The target was the mycothiol-dependent maleylpyruvate isomerase metal-binding domain-containing protein from Ornatilinea apprima.

Target sequence: MGNHRMTARSERFSQLEQSVTHLLEVMDSLPDPLLEVYPGWSAKDVLGHLVGWHESFARNTRDLSLGVQPKPLKGRLQDLNDQFAAESRVLDVPALAARLRAAQTLLGEHILNPRVEIIPYRVGSRSYSPEDHLEIVRQHILHHIGDIQKVVGRQARRAAQN

Starting binder sequence: SMSLAEYRRTPRYRRHLRRVRAAARRALAAARAGRDRAAARRELIDAVDELEIDAEGKGFDVFDIKKALLEGLGRRAYSLVLR

Predicted structure:
């Protein structure tokens, strides 16, 4: 516990966990999770997209922790994003939330293992330290929370004007 | 290594960004007209992918790249392809 890198990793894992909890609270509070946030994507599609990346992060971390060579996702970022959103459409919000929490739990079981030093993101992209990877994923979640809340706010203002 | 701000001022980045902007304009026009949105979006995705490969080769992370593209495209064009 005297390792400053492990202290930072633990702190960033806790911060990521808080952002996951916040996202799911925001999703649970929506009157309609099918509210369009981006062209062609609902808030639920955003959740499904985030679930896909969270599961990939957790799997790669687990594999490294166990001494197994990880199999990072392959493809263009926006194609992978669309694939995750589309695949999630057969599930409801509670099912997607359960998957996100399971991925967060799996990540927590492995992320503090000192063997986990460099985590692949996507084939052809750079890899990241656990500390940076945790922060990038947290910032990504917070960015989408902000976009969802902006759309909810615009909808509320328009409803009030009627 | 080069800062993101320095990279964004390079002729190479500006050339990539011009190509992305041109594709974004075509994608916005197609969306308004109700025409071939998938093909226009695919052209935009391809242009963004080439910029991302260049930026990753310079050591920038995915968040830096998304931020640069948001600033370079504006919110409306950014929201067509980037999430």
């Amino acid at each position: 516990m005297g390792n400053h890198r492990m202290t930072a990793r633990s702190e960033r894992f806790s911060q990521l966990e808080q952002s996951v909890t916040h996202l799911l609270e925001v999703m649970d509070s929506l009157p309609d999770p099918l509210l369009e946030v981006y062209p062609g994507w609902s808030a639920k599609d955003v959740l499904g997209h985030l679930v896909g990346w969270h599961e990939s992060f957790a799997r790669n971390t687990r594999d490294l922790s166990l001494g197994v060579q990880p199999k990072p996702l392959k493809g263009r970022l926006q194609d992978l994003n669309d694939q995750f959103a589309a695949e999630s459409r057969v599930l409801d919000v509670p099912a997607l939330a359960a998957r996100l929490r399971a991925a967060q739990t799996l990540l927590g079981e492995h992320i503090l293992n000192p063997r986990v030093e460099i985590i692949p993101y996507r084939v052809g992209s750079r890899s990241y330290s656990p500390e940076d990877h945790l922060e990038i994923v947290r910032q990504h979640i917070l960015h989408h929370i902000g976009d969802i809340q902006k759309v909810v706010g615009r909808q509320a203002r328009r409803a009030a004007q009627n | 290594s080069m800062s993101l701000a320095e990279y964004r001022r390079t002729p190479r980045y500006r050339r990539h960004l011009r190509r992305v902007r041109a594709a974004a304009r075509r994608a916005l026009a197609a969306a308004r007209a109700g025409r071939d949105r998938a093909a226009a979006r695919r052209e935009l995705i391809d242009a963004v992918d080439e910029l991302e490969i260049d930026a990753e080769g310079k050591g920038f992370d995915v968040f830096d790249i998304k931020k640069a593209l948001l600033e370079g495209l504006g919110r409306r064009a950014y929201s067509l392809v980037l999430r």

All structures and binding outcomes here were computed predictions, and none was measured in an experiment.

## Arginine 75 to methionine

The first mutant changed the binder's arginine 75 to methionine. Arg75, in helix 5, formed a salt bridge with the target's Asp147 and lay near its like-charged Lys150. The predicted change in binding was a large decrease from the parent sequence, meaning the best design so far. No reliable bound structure emerged. Methionine is long but uncharged, so the missing salt bridge was a likely cause.

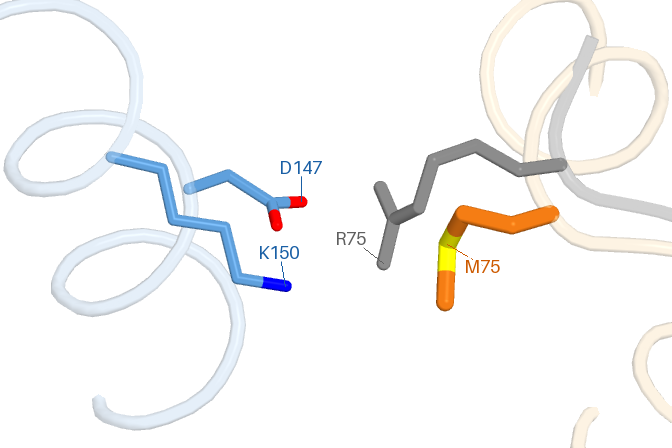
Arginine 75 to methionine beside the target's Asp147 and Lys150, with the old side chain gray, the new one orange and target residues blue. Dashes in these pictures mark polar contacts in a single prediction; the text goes by what most predictions agree on, which may be fewer bonds.

## Lysine 66 to valine

Lysine 66, in binder helix 4, only grazed the target's His140. When it became valine, predicted affinity declined sharply, and the binder could not be placed with confidence. So faint a contact explained little, though a branched, hydrophobic side chain may have suited this helical site poorly.

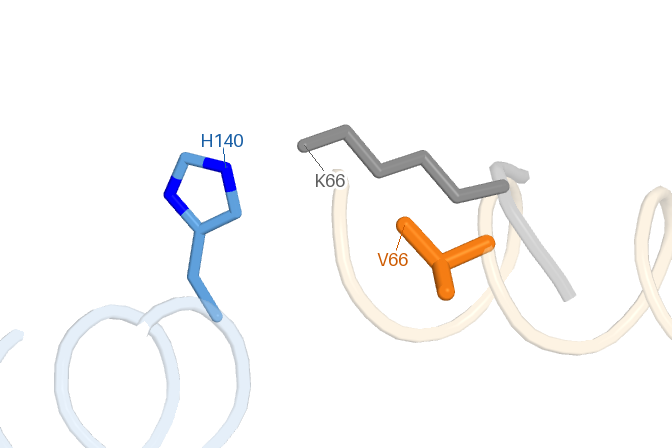
Lysine 66 to valine, with the target's His140.

## Valine 62 to alanine

This mutant changed valine 62, also in helix 4, to alanine. The valine rested against the target's Tyr121, and its backbone hydrogen-bonded to Tyr128. Compared with the parent sequence, the modelled outcome was a heavy loss, with an uncertain binding position. Alanine has the same backbone, which suggested that the side chain's fit mattered.

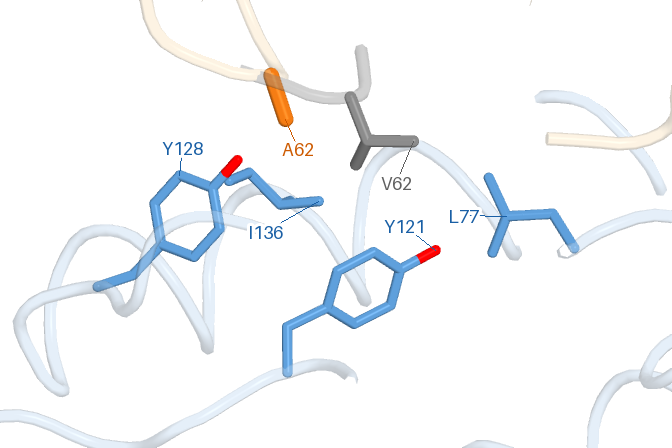
Valine 62 to alanine, with the target's Leu77, Tyr121, Tyr128 and Ile136.

## Positions 52, 56 and 62

Next came glutamate 52 to arginine, glutamate 56 to aspartate and valine 62 to alanine together. In helix 3, Glu52 brushed the target's Leu77 and Gln78, while Glu56 formed a salt bridge with Arg122 and a hydrogen bond with Ser125. Val62 lay against Tyr121. The combination greatly decreased the binder's predicted affinity and gave no trustworthy complex. Ala62 had been damaging alone, so the other mutations could not be judged.

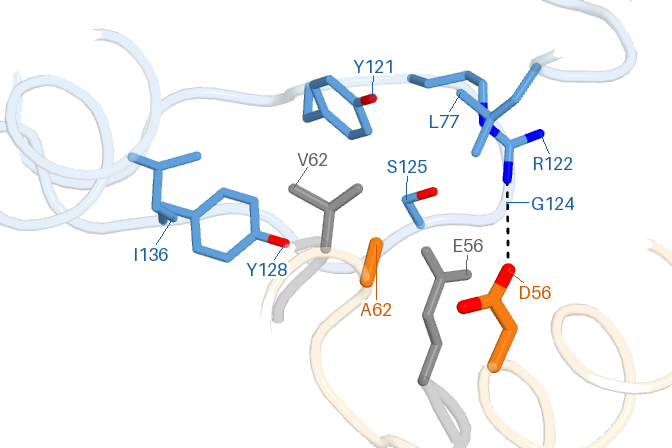
Glutamate 56 to aspartate and valine 62 to alanine, with target residues including Tyr121, Arg122 and Ser125.

## Arginine 41 to tyrosine

Arginine 41, in binder helix 3, made a salt bridge with the target's Asp82. After its mutation to tyrosine, the binder showed a loss in predicted affinity, and its placement became doubtful. A neutral ring probably could not replace the charge pairing.

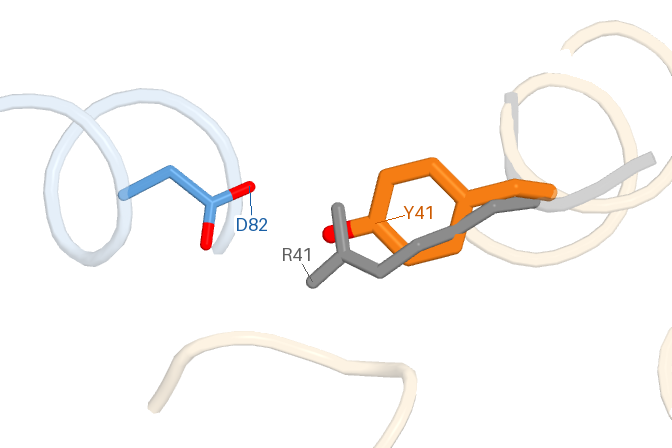
Arginine 41 to tyrosine, laid onto the earlier design's pose, with the target's Asp82.

## Positions 33, 61 and 82

This mutant combined alanine 33 to arginine, aspartate 61 to serine and leucine 82 to histidine. Ala33, in helix 2, had no stable contact with the target. Asp61 and Leu82, both in loops, leaned on the target's Tyr128 and Gln78, respectively. The predicted change in binding was a large increase, and this became the parent sequence.

Arg33 stayed clear of the target, and Ser61 still met Tyr128. His82 lay against Trp41 and hydrogen-bonded to it and to the backbone of Pro39, while its own backbone bonded to Asn81. The binder's Arg83 gained a backbone bond to the target's His49, though some contacts, including the Arg41 salt bridge, disappeared. Histidine's ability both to pack and to hydrogen-bond made it a plausible contributor, but no mutant isolated it.

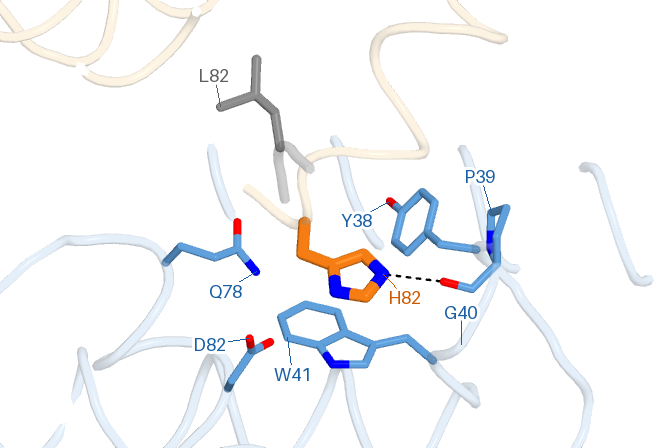
Leucine 82 to histidine, with target residues including Pro39, Trp41 and Gln78.

## Lysine 66 to serine

Lysine 66, still barely reaching the target's His140, was now changed to serine. Predicted affinity improved, and the mutation was carried forward.

Ser66 made no lasting contact itself. Elsewhere, the binder's Arg41 regained the target's Asp82, Glu52 paired with Arg122 and Val81 met Gln78, while Val62 lost touch with Ile136 and Arg83 with Leu77. A small polar residue may have let the binder settle in a way that valine did not, although the two were tested in different parent sequences.

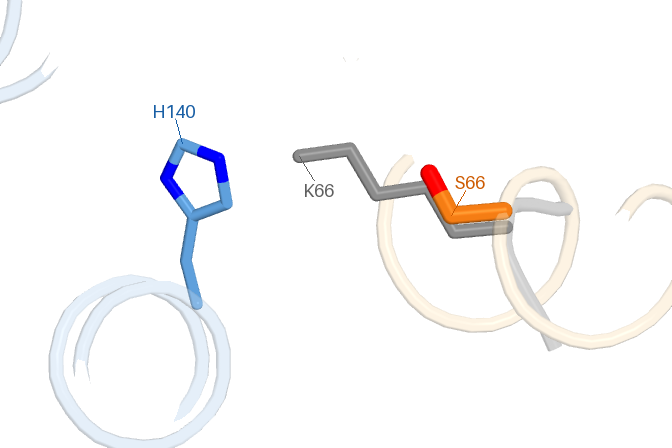
Lysine 66 to serine, with the target's His140.

## Positions 62, 75 and 83

The mutations here were valine 62 to tryptophan, arginine 75 to aspartate and arginine 83 to lysine. Val62 touched the target's Tyr121, Arg75 paired with Asp147, and the terminal Arg83 hydrogen-bonded through its backbone to His49 and His140. Against the parent sequence, the computed outcome was a large loss, with no dependable bound structure. Tryptophan's bulk or an acid facing Asp147 could have been responsible, but the effects were inseparable.

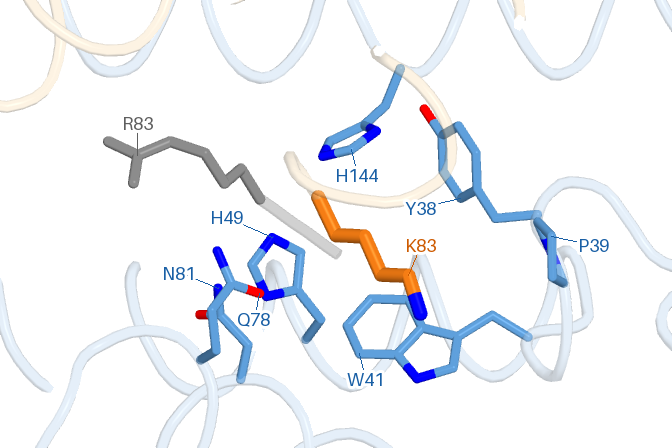
Arginine 83 to lysine, with target residues including Tyr38, Trp41 and His49.

## Histidine 82 to tyrosine

The binder's histidine 82, by now hydrogen-bonded to the target's Pro39, Trp41, Asn81 and Asp82, was changed to tyrosine. This sharply decreased predicted affinity and left the complex uncertain. Tyrosine is longer and lacks ring nitrogens, so it probably could not reproduce histidine's bonding geometry.

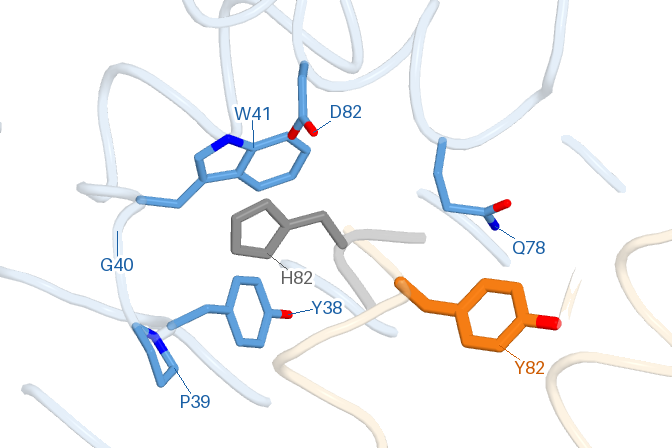
Histidine 82 to tyrosine, laid onto the earlier design's pose, with target residues including Pro39, Trp41 and Asp82.

## Phenylalanine 63 to leucine

Phenylalanine 63, in binder helix 4, sat against the target's Gln139. After its mutation to leucine, the binder showed a gain in predicted affinity and became the new parent sequence. Leu63 kept Gln139 and also reached Ile136, suggesting that a smaller aliphatic side chain fitted this target helix better than a flat ring.

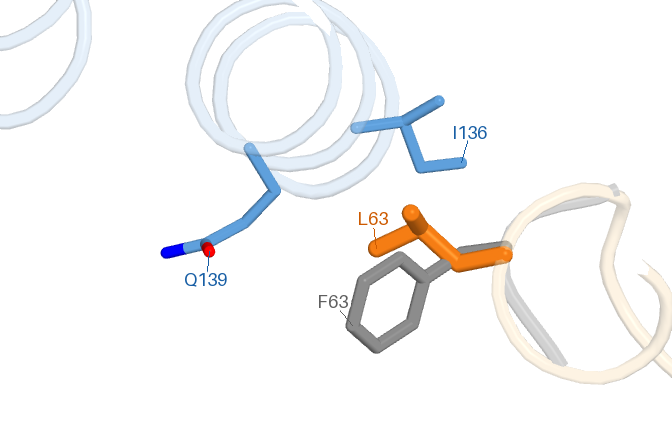
Phenylalanine 63 to leucine, with the target's Ile136 and Gln139.

## Arginine 75 to valine

Arginine 75, still paired with the target's Asp147, was changed to valine. The predicted change in binding was a steep decrease. Val75 made no persistent contact, and the binder's His82 lost its hydrogen bond to Trp41. Without the salt bridge, the binder's end may have been less well anchored.

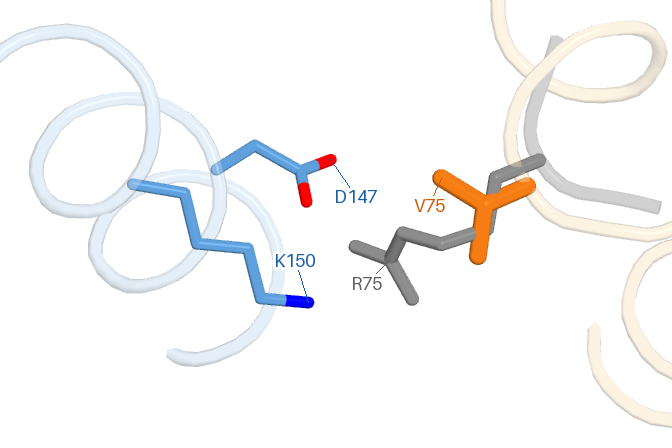
Arginine 75 to valine, with the target's Asp147 and Lys150.

## Positions 46, 60 and 75

This mutant changed aspartate 46 to glutamate, phenylalanine 60 to tyrosine and arginine 75 to isoleucine. Asp46, in helix 3, paired with the target's Arg76, the loop residue Phe60 skimmed Arg126, and Arg75 paired with Asp147. Predicted affinity declined greatly, and no convincing complex formed. Losing Arg75 may have been enough, leaving the two conservative mutations unjudged.

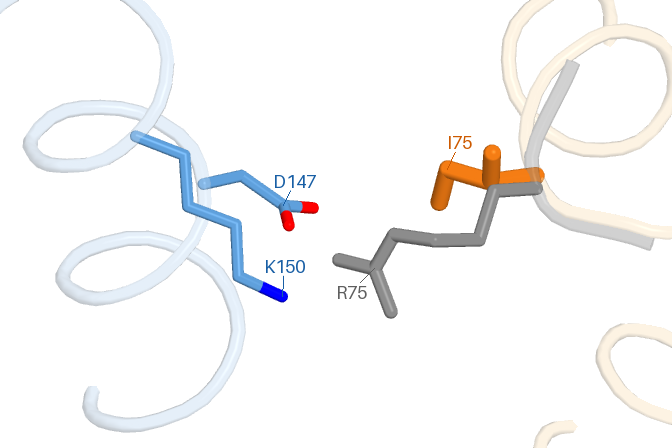
Arginine 75 to isoleucine, laid onto the earlier design's pose, with the target's Asp147 and Lys150.

## Arginine 83 to histidine

Arginine 83, whose backbone bonded to the target's His49 and His140, became histidine. Relative to the parent sequence, the modelled outcome was a heavy loss. His83 lacked those bonds and only brushed Leu77, Gln78, His140 and His144, while the binder's Glu52 and Val81 lost their partners. Arginine's side chain may have been holding the terminal backbone in position.

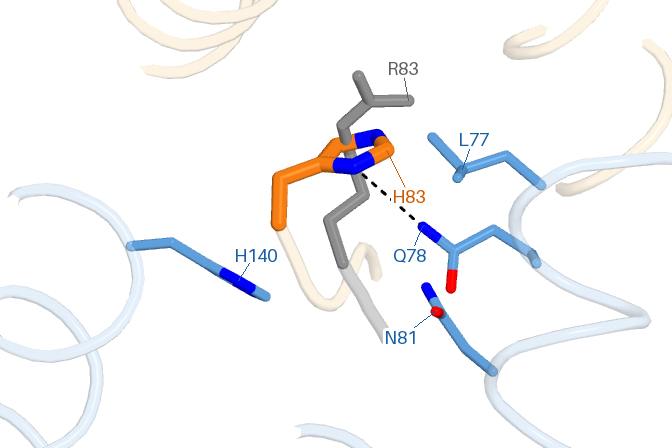
Arginine 83 to histidine, with the target's Leu77, Gln78, Asn81 and His140.

## Arginine 83 to lysine

The same arginine, with its backbone bonds to the target's His49 and His140, was next changed to lysine. This greatly decreased the binder's predicted affinity. Lys83 kept the bond to His140 but not to His49. The binder's His82 also lost its bond to Trp41, and Glu52 its salt bridge. Positive charge alone seemed insufficient, pointing to arginine's length and flat guanidinium group.

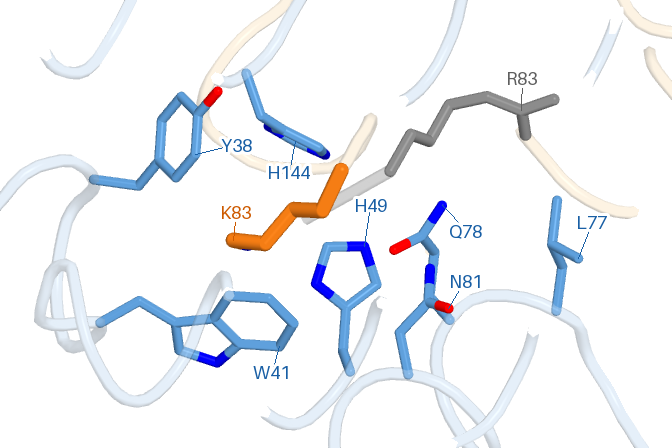
Arginine 83 to lysine, with target residues including Trp41, His49 and His144.

## Glutamate 52 to glutamine

The binder's glutamate 52 formed a salt bridge with the target's Arg122. After its mutation to glutamine, predicted affinity was about level with the parent sequence, which was retained. Gln52 only grazed Leu77 and Arg122. The bridge appeared dispensable, perhaps because Glu56 also paired with Arg122.

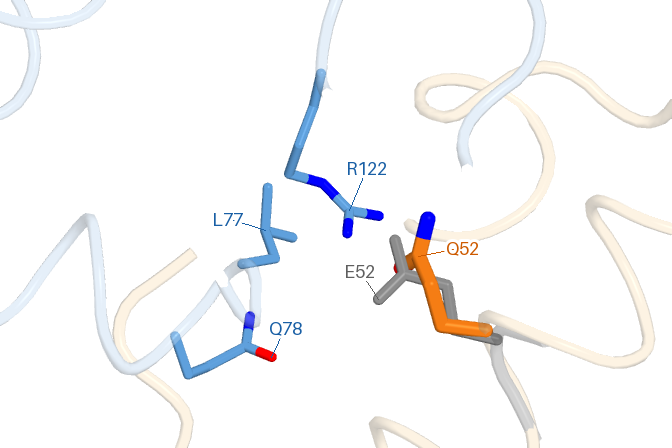
Glutamate 52 to glutamine, with the target's Leu77, Gln78 and Arg122.

## Positions 62, 75 and 80

Here valine 62 to threonine joined arginine 75 to histidine and leucine 80 to isoleucine. Val62 now nestled against the target's Tyr121 and Ile136, Arg75 paired with Asp147, and Leu80, in helix 5, rested on Pro39. The predicted change in binding was a large decrease, with no reliable placement. Added polarity at 62 and a shorter, mostly neutral residue at 75 were both plausible causes, but no mutation was isolated.

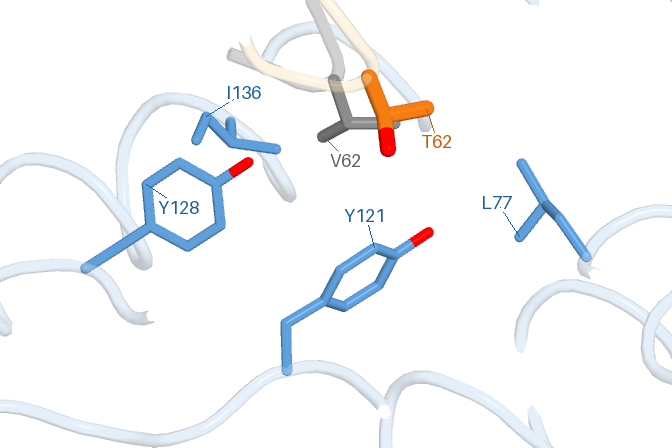
Valine 62 to threonine, laid onto the earlier design's pose, with the target's Leu77, Tyr121, Tyr128 and Ile136.

## Valine 62 to isoleucine

Valine 62, seated against the target's Tyr121 and Ile136, was changed to isoleucine. Predicted affinity declined sharply. Ile62 kept Ile136 and the backbone bond to Tyr128 but lost Tyr121, and the binder's Glu52, Val81 and His82 also lost contacts. With alanine apparently too small and isoleucine too large, the site seemed closely matched to valine.

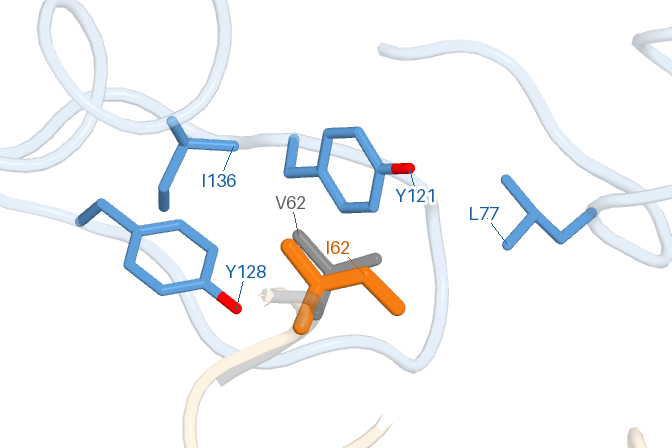
Valine 62 to isoleucine, with the target's Leu77, Tyr121, Tyr128 and Ile136.

## Arginine 75 to leucine

Arginine 75, the partner of the target's Asp147, became leucine. Compared with the parent sequence, the computed outcome was a large loss. Leu75 found no steady partner, and the binder's Leu63 slipped off Ile136. As with methionine and valine, a hydrophobic residue apparently could not replace the charge.

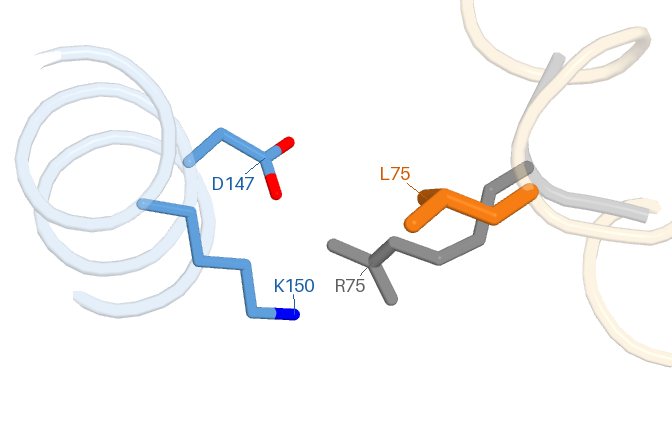
Arginine 75 to leucine, with the target's Asp147 and Lys150.

## What the predictions favored

The best design carried Arg33, Ser61, Leu63, Ser66 and His82. It had a confidently modelled interface and was predicted to bind far better than the starting binder.

Final binder sequence: SMSLAEYRRTPRYRRHLRRVRAAARRALAAARRGRDRAAARRELIDAVDELEIDAEGKGFSVLDISKALLEGLGRRAYSLVHR

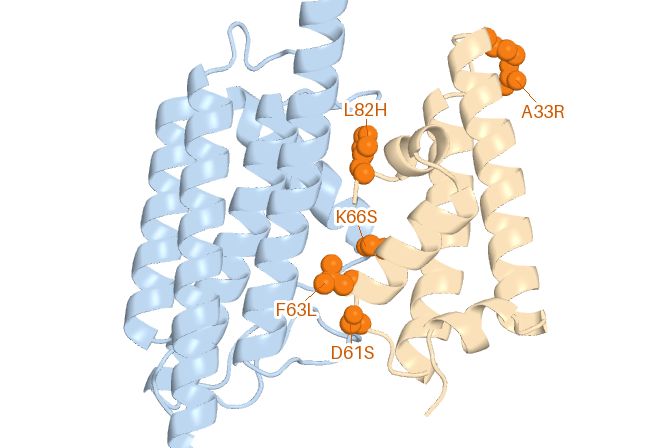
The whole final complex, with the target pale blue, the binder pale orange and side chains that differ from the start as orange spheres.

The predictions favored arginine at binder position 75, facing the target's Asp147, and more modestly at 41, facing Asp82. They preferred valine at 62 against Tyr121 and Ile136, leucine at 63 against Ile136 and Gln139, and a small polar serine at 66. At the binder's end, they favored His82 beside the target's Pro39 and Trp41, followed by Arg83 with its backbone bonded to His49 and His140.

The binder's Asp46, Asp49 and Glu56 complemented the target's Arg76 and Arg122, although none was tested alone, and the charge at 52 appeared optional. The predictions argued against removing the charge at 75, resizing Val62, putting valine at 66 or tyrosine at 82, and replacing Arg83 even with lysine.